# Tuning a minibinder against a Streptomyces STAS domain protein

The target is a STAS domain-containing protein from Streptomyces: MGTRIALSPGGRAATLTVDSDIDDRARPGIESAAARLPFTVRYLTLDLARVDFVDSSLLHVLRTVDLSVSGRGGLLRVRGLRPQPSRLLTLAADLWPEARWQAYAATAGSN

The starting design is a helical minibinder of 67 residues: SEEEMSLYIELAIYAVKTGSDLEDVRAALKKIKKKNKDEVKELKKKLKNLFKDHPEYLKVLEEVFDN

The predicted pose of the binder on its target:
């Protein structure tokens, strides 16, 4: 499993750290980890700092995870975008400017 | 470039998997074609191979790339 969960002491924040490429093989594990988070988690960070390569599965993961967290009144942010994943999100934002792709790319791309 | 074309192929895959109907897919393919004007022939070839088992998407692809 290339996905790790860390909870804050109070259980209101969590970090999901992905340690693999994001493709169809990795996607179920990431989405399952997010689905198993305690409902008290209001602040989720998806840490992609170690992810070199993604396919369209990144977009599916972000959509599914964001819907889950937002549905409980929480917030998702992305931390750490390496060049290839960052470029995919930038191009996705260009195609679909009304979606949240630009927000993920802008927040995570800051150094 | 080949890296950027590969990313646009992934965006086309996403559009197909998440589109609620063929018009969503058509709109995405039009934008992708527009962004890859210098490589339209190679892009069409890759998308035809991607959609080879999906006759409904092949029809939309031909309509978009013929005009």
């Amino acid at each position: 499993m290339g996905t790790r969960i860390a909870l804050s002491p109070g259980g209101r924040a969590a970090t999901l750290t992905v340690d693999s490429d994001i493709d169809d093989r990795a996607r179920p594990g990431i989405e399952s980890a997010a689905a198993r988070l305690p409902f008290t988690v209001r602040y989720l960070t998806l840490d992609l700092a170690r992810v070199d390569f993604v396919d369209s599965s990144l977009l599916h993961v972000l959509r599914t995870v964001d819907l889950s967290v937002s549905g409980r009144g929480g917030l998702l942010r992305v931390r750490g975008l390496r060049p290839q994943p960052s470029r995919l999100l930038t191009l996705a934002a260009d195609l679909w400017p009304e979606a949240r792709w630009q927000a993920y790319a802008a927040t995570a791309g800051s150094n | 470039s080949e890296e950027e074309m590969s990313l646009y192929i992934e965006l086309a895959i996403y559009a197909v998997k998440t589109g609620s109907d063929l018009e969503d897919v058509r709109a995405a393919l039009k934008k992708i074609k527009k962004k890859n004007k210098d490589e339209v022939k190679e892009l069409k070839k890759k998308l035809k191979n991607l959609f080879k088992d999906h006759p409904e998407y092949l029809k939309v692809l031909e309509e978009v790339f013929d005009n």

The site is a largely helical surface with a hydrophobic patch made of target L59, L88, L91, A92, L95, W96 and W101. Polar target residues border it, including D55, S56, H60, R63, Q84, R87 and D94. The binder lays its first helix across this surface, while its second helix meets the target near L95.

Nothing here is measured in a lab: every structure and every effect is a computer prediction. Each step mutates the current lead, the best design so far, and is compared with it.

## Step 1: K17D

K17D may make the binder more potent than the starting design, the model predicts. Binder K17, in the first helix, rests against target H60. Aspartate keeps that contact and adds a hydrogen bond, while binder A15 eases away from target W96. A short carboxylate is plausibly a better partner for histidine than a long, positive lysine. K17D is carried forward in the current lead.

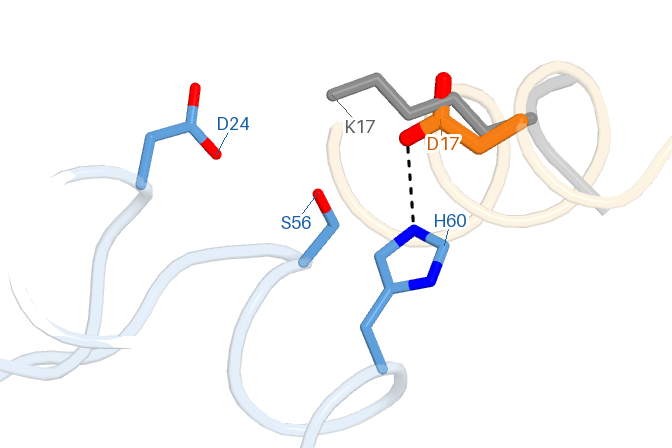
K17D near target D24, S56 and H60, with the old side chain in gray, the new one in orange and target residues in blue. These views use one predicted model apiece and draw its polar contacts as dashes; only those that persist from model to model count as bonds in the text.

## Step 2: E4T/I13K/A28S/H54Y

The E4T/I13K/A28S/H54Y change seems to help predicted binding. In the second helix, the new S28 hydroxyl hydrogen-bonds to target W96, which alanine only grazed. Binder E10 gains a hydrogen bond to target S56, and binder K31 makes one to the backbone of target L95.

On the other hand, T4 gives up the glutamate's salt bridge with target R87, and K13 only brushes target S56, where isoleucine packed. Y54 sits in a loop off the interface. No single mutation can take the credit, and all four join the current lead.

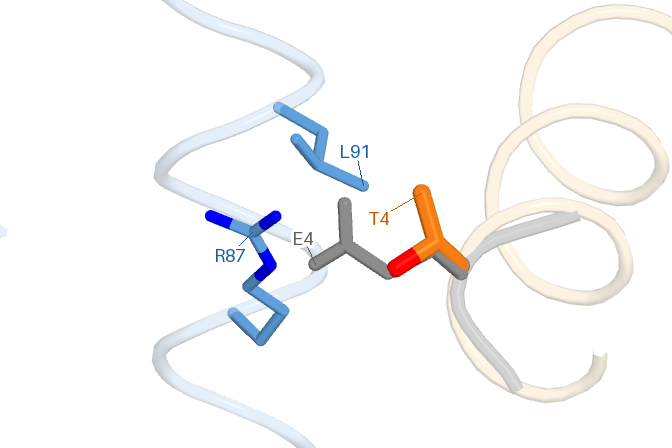
E4T beside target R87 and L91.

## Step 3: L7I/E10Q/K35A/L50A

The L7I/E10Q/K35A/L50A variant shows essentially unchanged predicted binding. Binder I7 packs against target R87, L88 and L91 as leucine does, and Q10 retains the hydrogen bonds to target S56. A35 drops a faint contact with target D94, and position 50 is outside the interface.

Binder D17 loses hold of target H60, and binder K31 loses its bond to the target D94 backbone, so neither contact appears indispensable in this setting. The current lead stays.

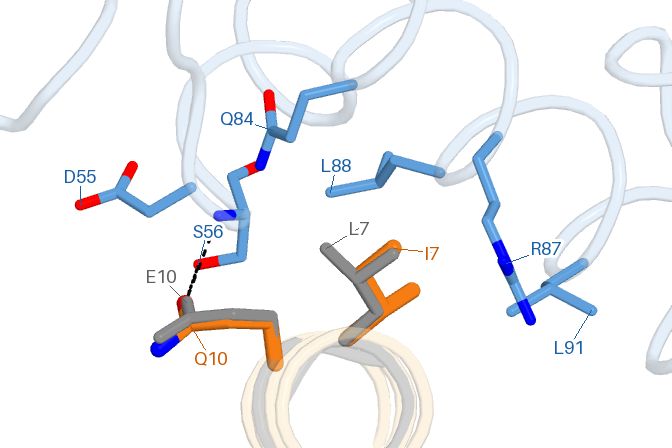
L7I and E10Q with target D55, S56, Q84, R87, L88 and L91.

## Step 4: E10Q

Alone, the E10Q substitution is neutral with respect to predicted affinity. Binder E10 lies close to target D55, another negative charge, so an amide might be expected to relieve repulsion. Glutamine preserves the packing against target D55 and S56 and the hydrogen bonds to S56, yet brings no gain. Reach and hydrogen bonding may matter more here than charge. The current lead keeps E10.

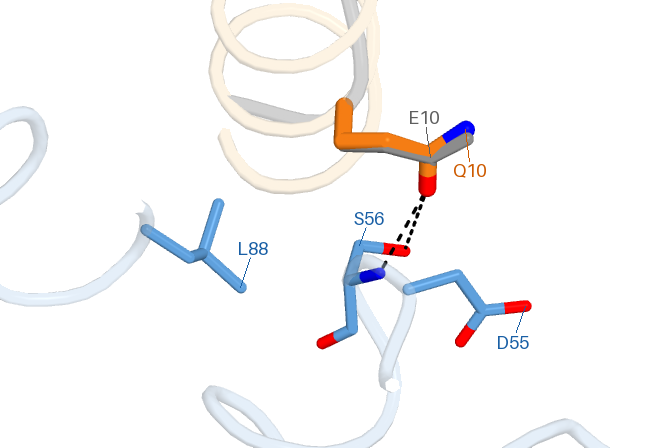
E10Q beside target D55, S56 and L88.

## Step 5: Y8F/Y14R/D17A/S28R

Following Y8F/Y14R/D17A/S28R, the binder is predicted to bind far less tightly. The model cannot place it reliably, so only the old contacts offer clues. In the current lead, Y14 spreads its ring over target L59, H60, W96 and W101, a mostly hydrophobic setting that probably suits arginine poorly.

The other mutations remove the hydroxyl from Y8, which lies on target L91 and L95, and the groups that bond D17 to target H60 and S28 to target W96. The blame cannot be divided, and the variant is dropped.

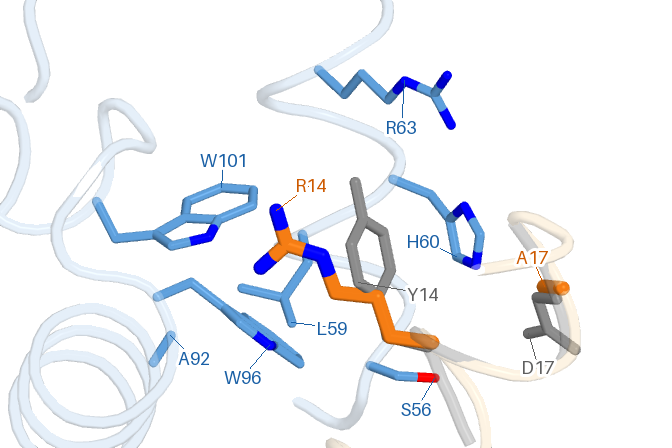
Y14R and D17A, laid onto the earlier design's pose, with target S56, L59, H60, R63, A92, W96 and W101.

## Step 6: L7I

L7I may leave the binder about as potent as the current lead, by computation. Both isomers lie against target R87, L88 and L91. They offer similar nonpolar bulk, and this part of the site seems indifferent to where the side chain branches. L7 stays.

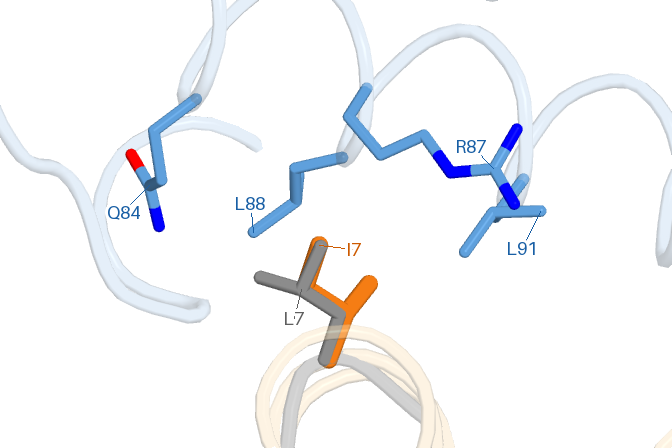
L7I among target Q84, R87, L88 and L91.

## Step 7: D24K

The D24K change seems to do nothing to predicted binding. Binder D24, in the second helix, has no lasting contact with the target. Lysine just reaches target E98, but the opposite charges form no salt bridge, and binder K31 loses its bond to the target L95 backbone. A fleeting charge contact at the rim apparently buys little, and the current lead is retained.

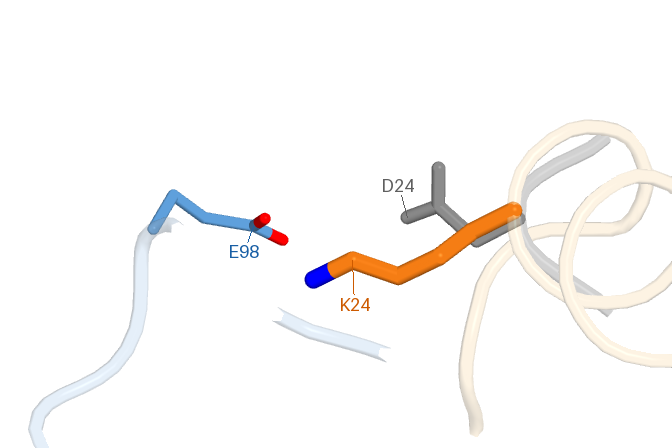
The binder's D24K near target E98.

## Step 8: T4I/T18I/E39H/K41A

The T4I/T18I/E39H/K41A variant shows about the same modelled binding as the current lead. Both isoleucines firm up glancing threonine contacts along the first helix: I4 settles on target L91 and I18 on target R63. Positions 39 and 41 are away from the target, and binder K31 again lets go of the target L95 backbone. Extra packing at the edges yields no net benefit, so nothing is carried forward.

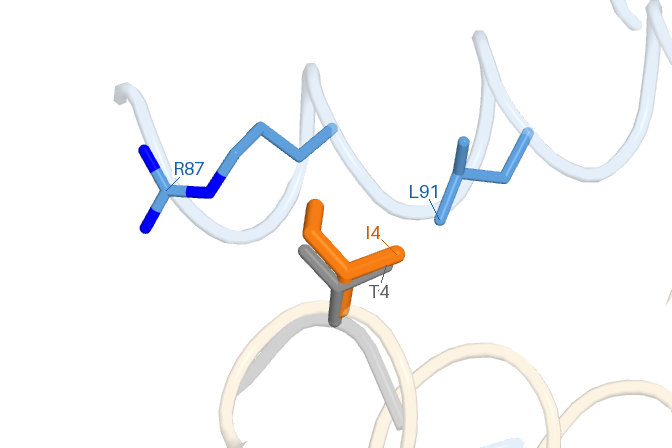
T4I next to target R87 and L91.

## Step 9: I32R

The I32R substitution sharply reduces predicted affinity. Binder I32, in the second helix, packs against target L95, whereas arginine finds no stable partner on the target. The hydrogen bonds from binder S28 to target W96 and from binder K31 to the target L95 backbone also vanish.

With only one mutation, the cause is clear. The likely mechanism is that a long, charged side chain fits badly against leucine and unseats this stretch of helix. I32 stays.

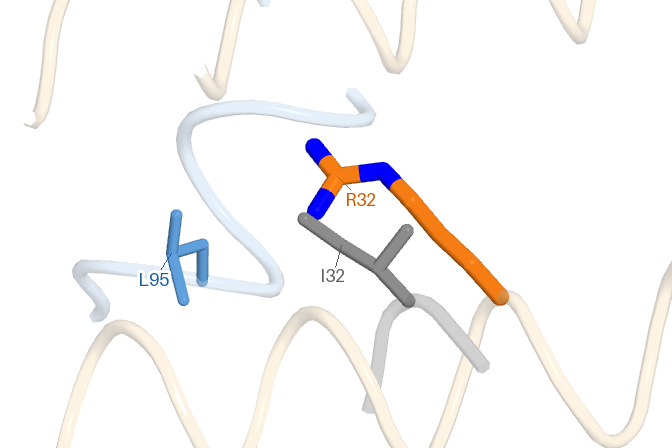
I32R beside target L95.

## Step 10: T18I/A27V/S28A/K37I

Following T18I/A27V/S28A/K37I, the binder is expected to bind about as tightly as the current lead. Binder I18 only skims target H60 and R63, as threonine does, and positions 27 and 37 make no lasting target contact.

S28A restores the starting alanine and removes the hydrogen bond to target W96. Unless another mutation compensates, that bond is dispensable, which cautions against crediting it with the gain in step 2. The current lead is unchanged.

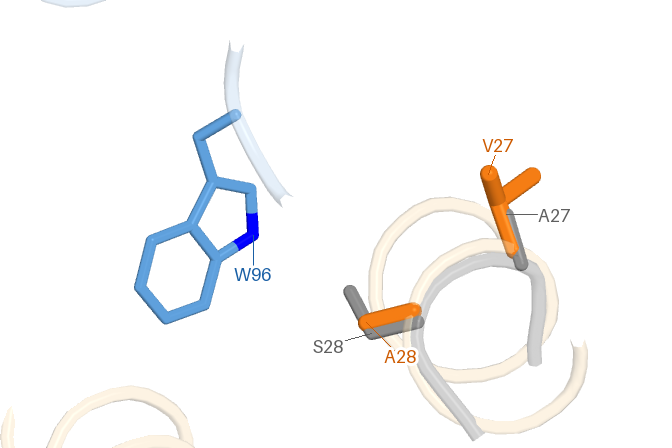
S28A and A27V near target W96.

## Step 11: L7I/E10S/L11M/Y14K

L7I/E10S/L11M/Y14K may render the binder far less potent in the model, which finds no convincing bound arrangement. L7I is harmless alone, pointing to the other three mutations.

In the current lead, L11 nestles among target L88, L91, A92, L95 and W96, and methionine would change that fit. Serine shortens the side chain that reaches target S56. Lysine replaces the Y14 ring with a positive charge, echoing step 5, though neither step isolates that position. The variant is set aside.

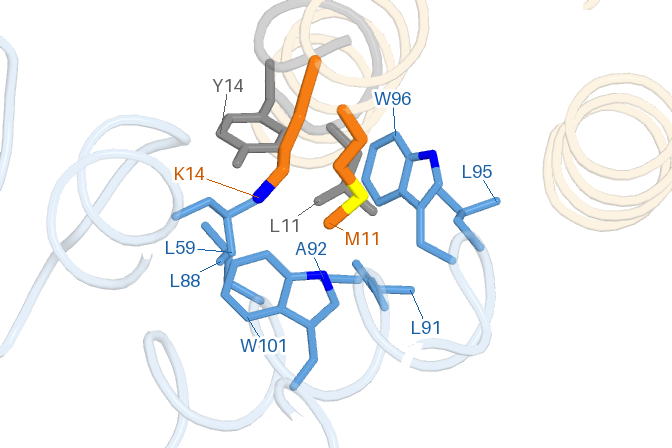
L11M and Y14K with target L59, L88, L91, A92, L95, W96 and W101.

## Step 12: L7F/Y8R/E10D/K31R

The L7F/Y8R/E10D/K31R change seems to hurt predicted binding badly. Binder R8 abandons the tyrosine's packing on target L91 and L95. The shorter D10 no longer hydrogen-bonds to target S56, and binder L11 slips off target L88.

There are gains too: F7 extends to target Q84, R31 packs on target P97 and forms a salt bridge with target E98, and binder E3 pairs with target R87. These peripheral additions apparently cannot offset the central losses. The current lead stands.

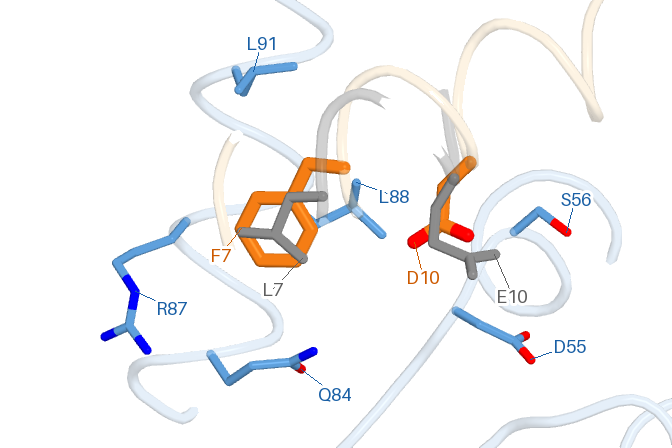
L7F and E10D with target D55, S56, Q84, R87, L88 and L91.

## Step 13: L7N/T18I/R26K/V60A

The L7N/T18I/R26K/V60A variant shows no real change in computed binding. Binder N7 still touches target L88 and L91, and trades packing on target R87 for a hydrogen bond to target Q84. Binder E3 picks up a salt bridge with target R87, and binder L11 reaches target L59. I18 stays marginal, while positions 26 and 60 are off the interface.

Position 7 can evidently be polar in this combination, perhaps because it lies where the hydrophobic patch meets its polar border. None of these mutations is kept.

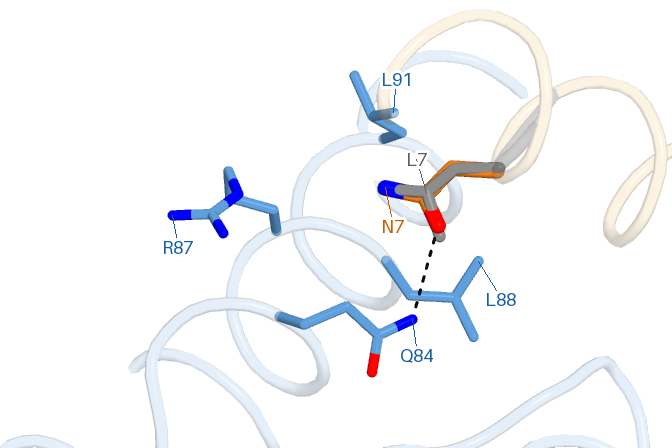
L7N among target Q84, R87, L88 and L91.

## Step 14: S20M

The S20M substitution is predicted to be neutral for affinity. Binder S20 lies in the loop between the first two helices, clear of the target. Methionine is long enough to pack on target W96, but binder L11 and Y14 already contact that ring, so more coverage may add little. The current lead keeps S20.

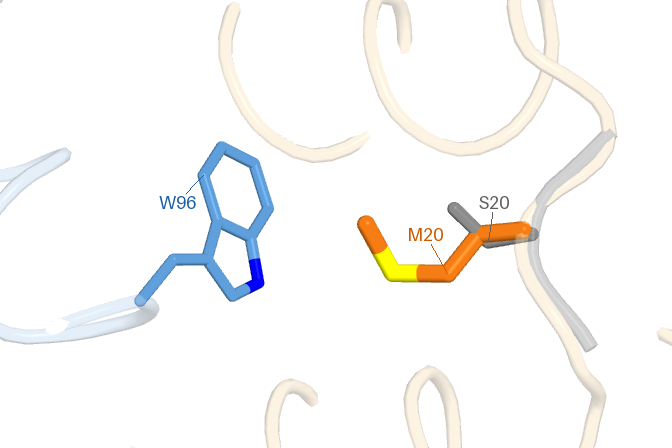
S20M beside target W96.

## Step 15: T4F/L7F/A15R/T18V

Following T4F/L7F/A15R/T18V, modelled binding is much weaker. Yet every new side chain adds contact: F4 with target L91, F7 with target Q84, R15 with target W96 and V18 with target R63. Binder K31 loses its bond to the target L95 backbone, but that is tolerated in steps 7 and 8.

The contacts therefore do not explain the drop. One possibility is that arginine is too large and polar for the space beside target W96. The variant is discarded.

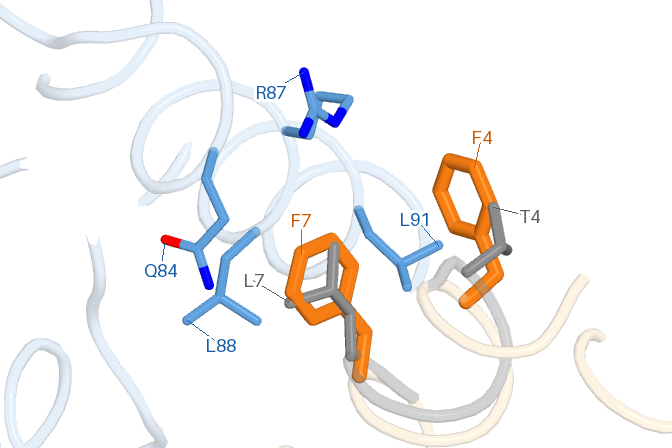
L7F and T4F with target Q84, R87, L88 and L91.

## Step 16: I32W

I32W may make the binder far less potent, according to the prediction. Tryptophan still packs on target L95, but binder S28 and K31 lose their hydrogen bonds to target W96 and the L95 backbone, just as with I32R.

Hydrophobicity is not enough here. Both replacements are much larger than isoleucine, suggesting that the second helix needs a compact side chain at this position to sit close to the target. I32 is retained.

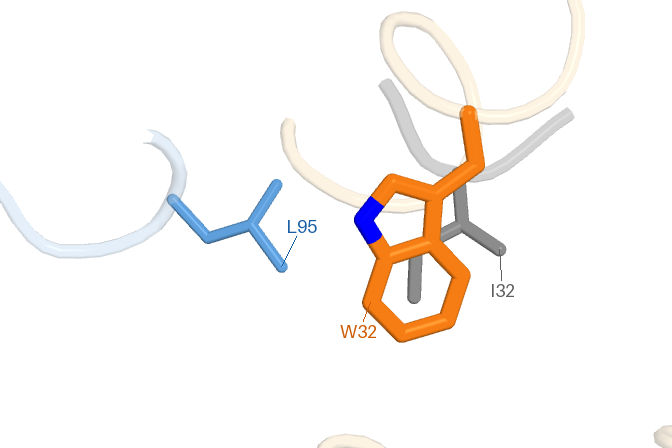
I32W beside target L95.

## Step 17: L7Q/E10P/K13E/K35I

The L7Q/E10P/K13E/K35I change seems to do considerable harm to predicted binding. Binder P10 touches target D55, S56 and L88 but loses the hydrogen bonds to S56. Proline also lacks a backbone NH and may distort the first helix.

Binder Q7 leaves target L91, contacting Q84 and R87 and bonding to the L88 backbone. E13 packs on target S56, and I35 has no steady partner. Proline is a natural suspect, but it is not tested alone. The current lead stays.

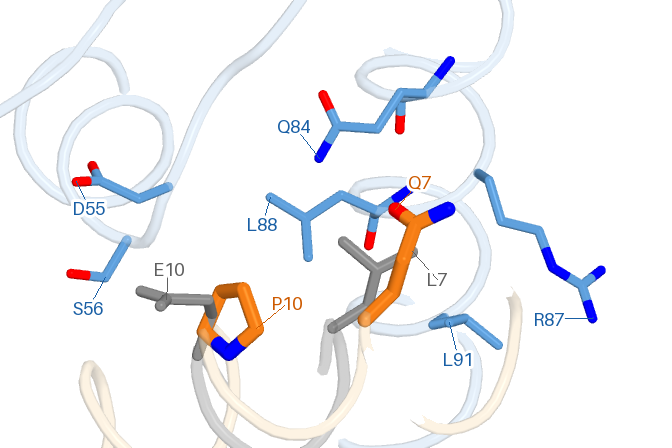
E10P and L7Q with target D55, S56, Q84, R87, L88 and L91.

## Step 18: L7M/Y14H/D17R/S28T

The L7M/Y14H/D17R/S28T variant shows greatly reduced predicted binding. The smaller H14 ring keeps target L59 and W96 but no longer reaches H60 or W101. Binder R17 forms a salt bridge with the target's D24 and rests on target H60 without the aspartate's hydrogen bond.

M7 and T28 preserve their predecessors' contacts and add a little packing, so positions 14 and 17 are the likelier sources of the loss. Nothing is carried forward.

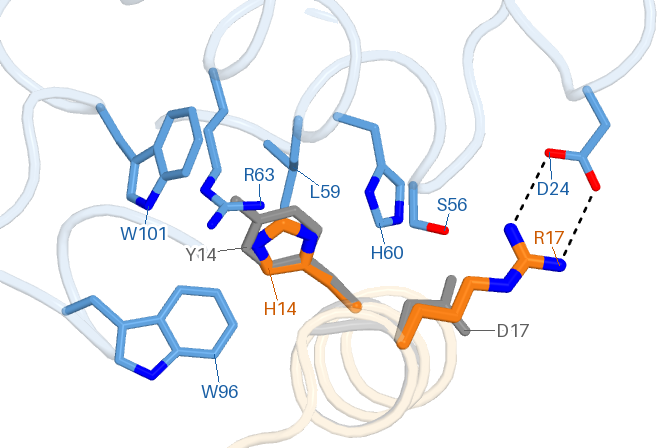
Y14H and D17R with target D24, S56, L59, H60, R63, W96 and W101.

## Step 19: T4I/L7Q/K35A/L50V

The T4I/L7Q/K35A/L50V substitutions reduce computed affinity steeply. Binder Q7 keeps the leucine's partners and bonds to the target L88 backbone. I4 grazes target L91, A35 and V50 make no lasting target contact, and binder S28 loses its bond to target W96.

These modest shifts do not account for the result. T4I and K35A appear in neutral variants, leaving L7Q or L50V as suspects, although asparagine at 7 and alanine at 50 are tolerated. The current lead is kept.

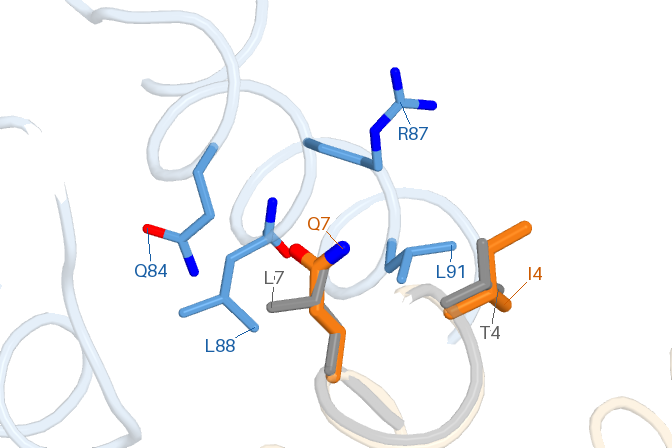
L7Q and T4I with target Q84, R87, L88 and L91.

## What this target wants from a binder

The best design is the lead from step 2. It carries E4T/I13K/K17D/A28S/H54Y and is predicted to bind far better than the starting design, with a confidently modelled interface.

Its sequence is: SEETMSLYIELAKYAVDTGSDLEDVRASLKKIKKKNKDEVKELKKKLKNLFKDYPEYLKVLEEVFDN

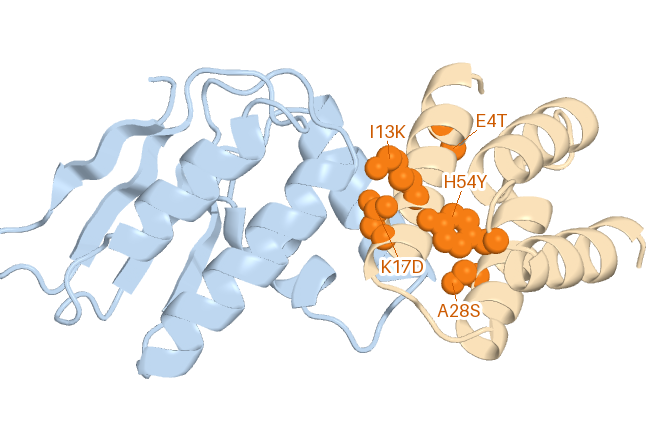
The final complex, with the target in pale blue, the binder in pale orange and side chains that differ from the start as orange spheres.

The predictions favor a first helix that covers the hydrophobic patch with binder L7, Y8, L11 and Y14. Leucine at 11 contacts the middle of the patch, tyrosine at 8 covers target L91 and L95, and tyrosine at 14 spans target L59, H60, W96 and W101. Every variant altering 8, 11 or 14 fares much worse, though always alongside other mutations. Position 7 accepts leucine or isoleucine, and asparagine in one combination.

On the polar border, the predictions favor aspartate over lysine at binder position 17, facing target H60, and glutamate or glutamine at 10, long enough to hydrogen-bond to target S56. In the second helix, they favor isoleucine at 32 against target L95, with K31 alongside and a small residue such as serine or alanine at 28.

The clearest thing to avoid is a large side chain at binder position 32, whether charged or aromatic. Combinations with a positive charge at 8, 14 or 15, or a short side chain or proline at 10, are also disfavored. Added contacts from rim positions 4, 18, 20 and 24 bring no predicted gain.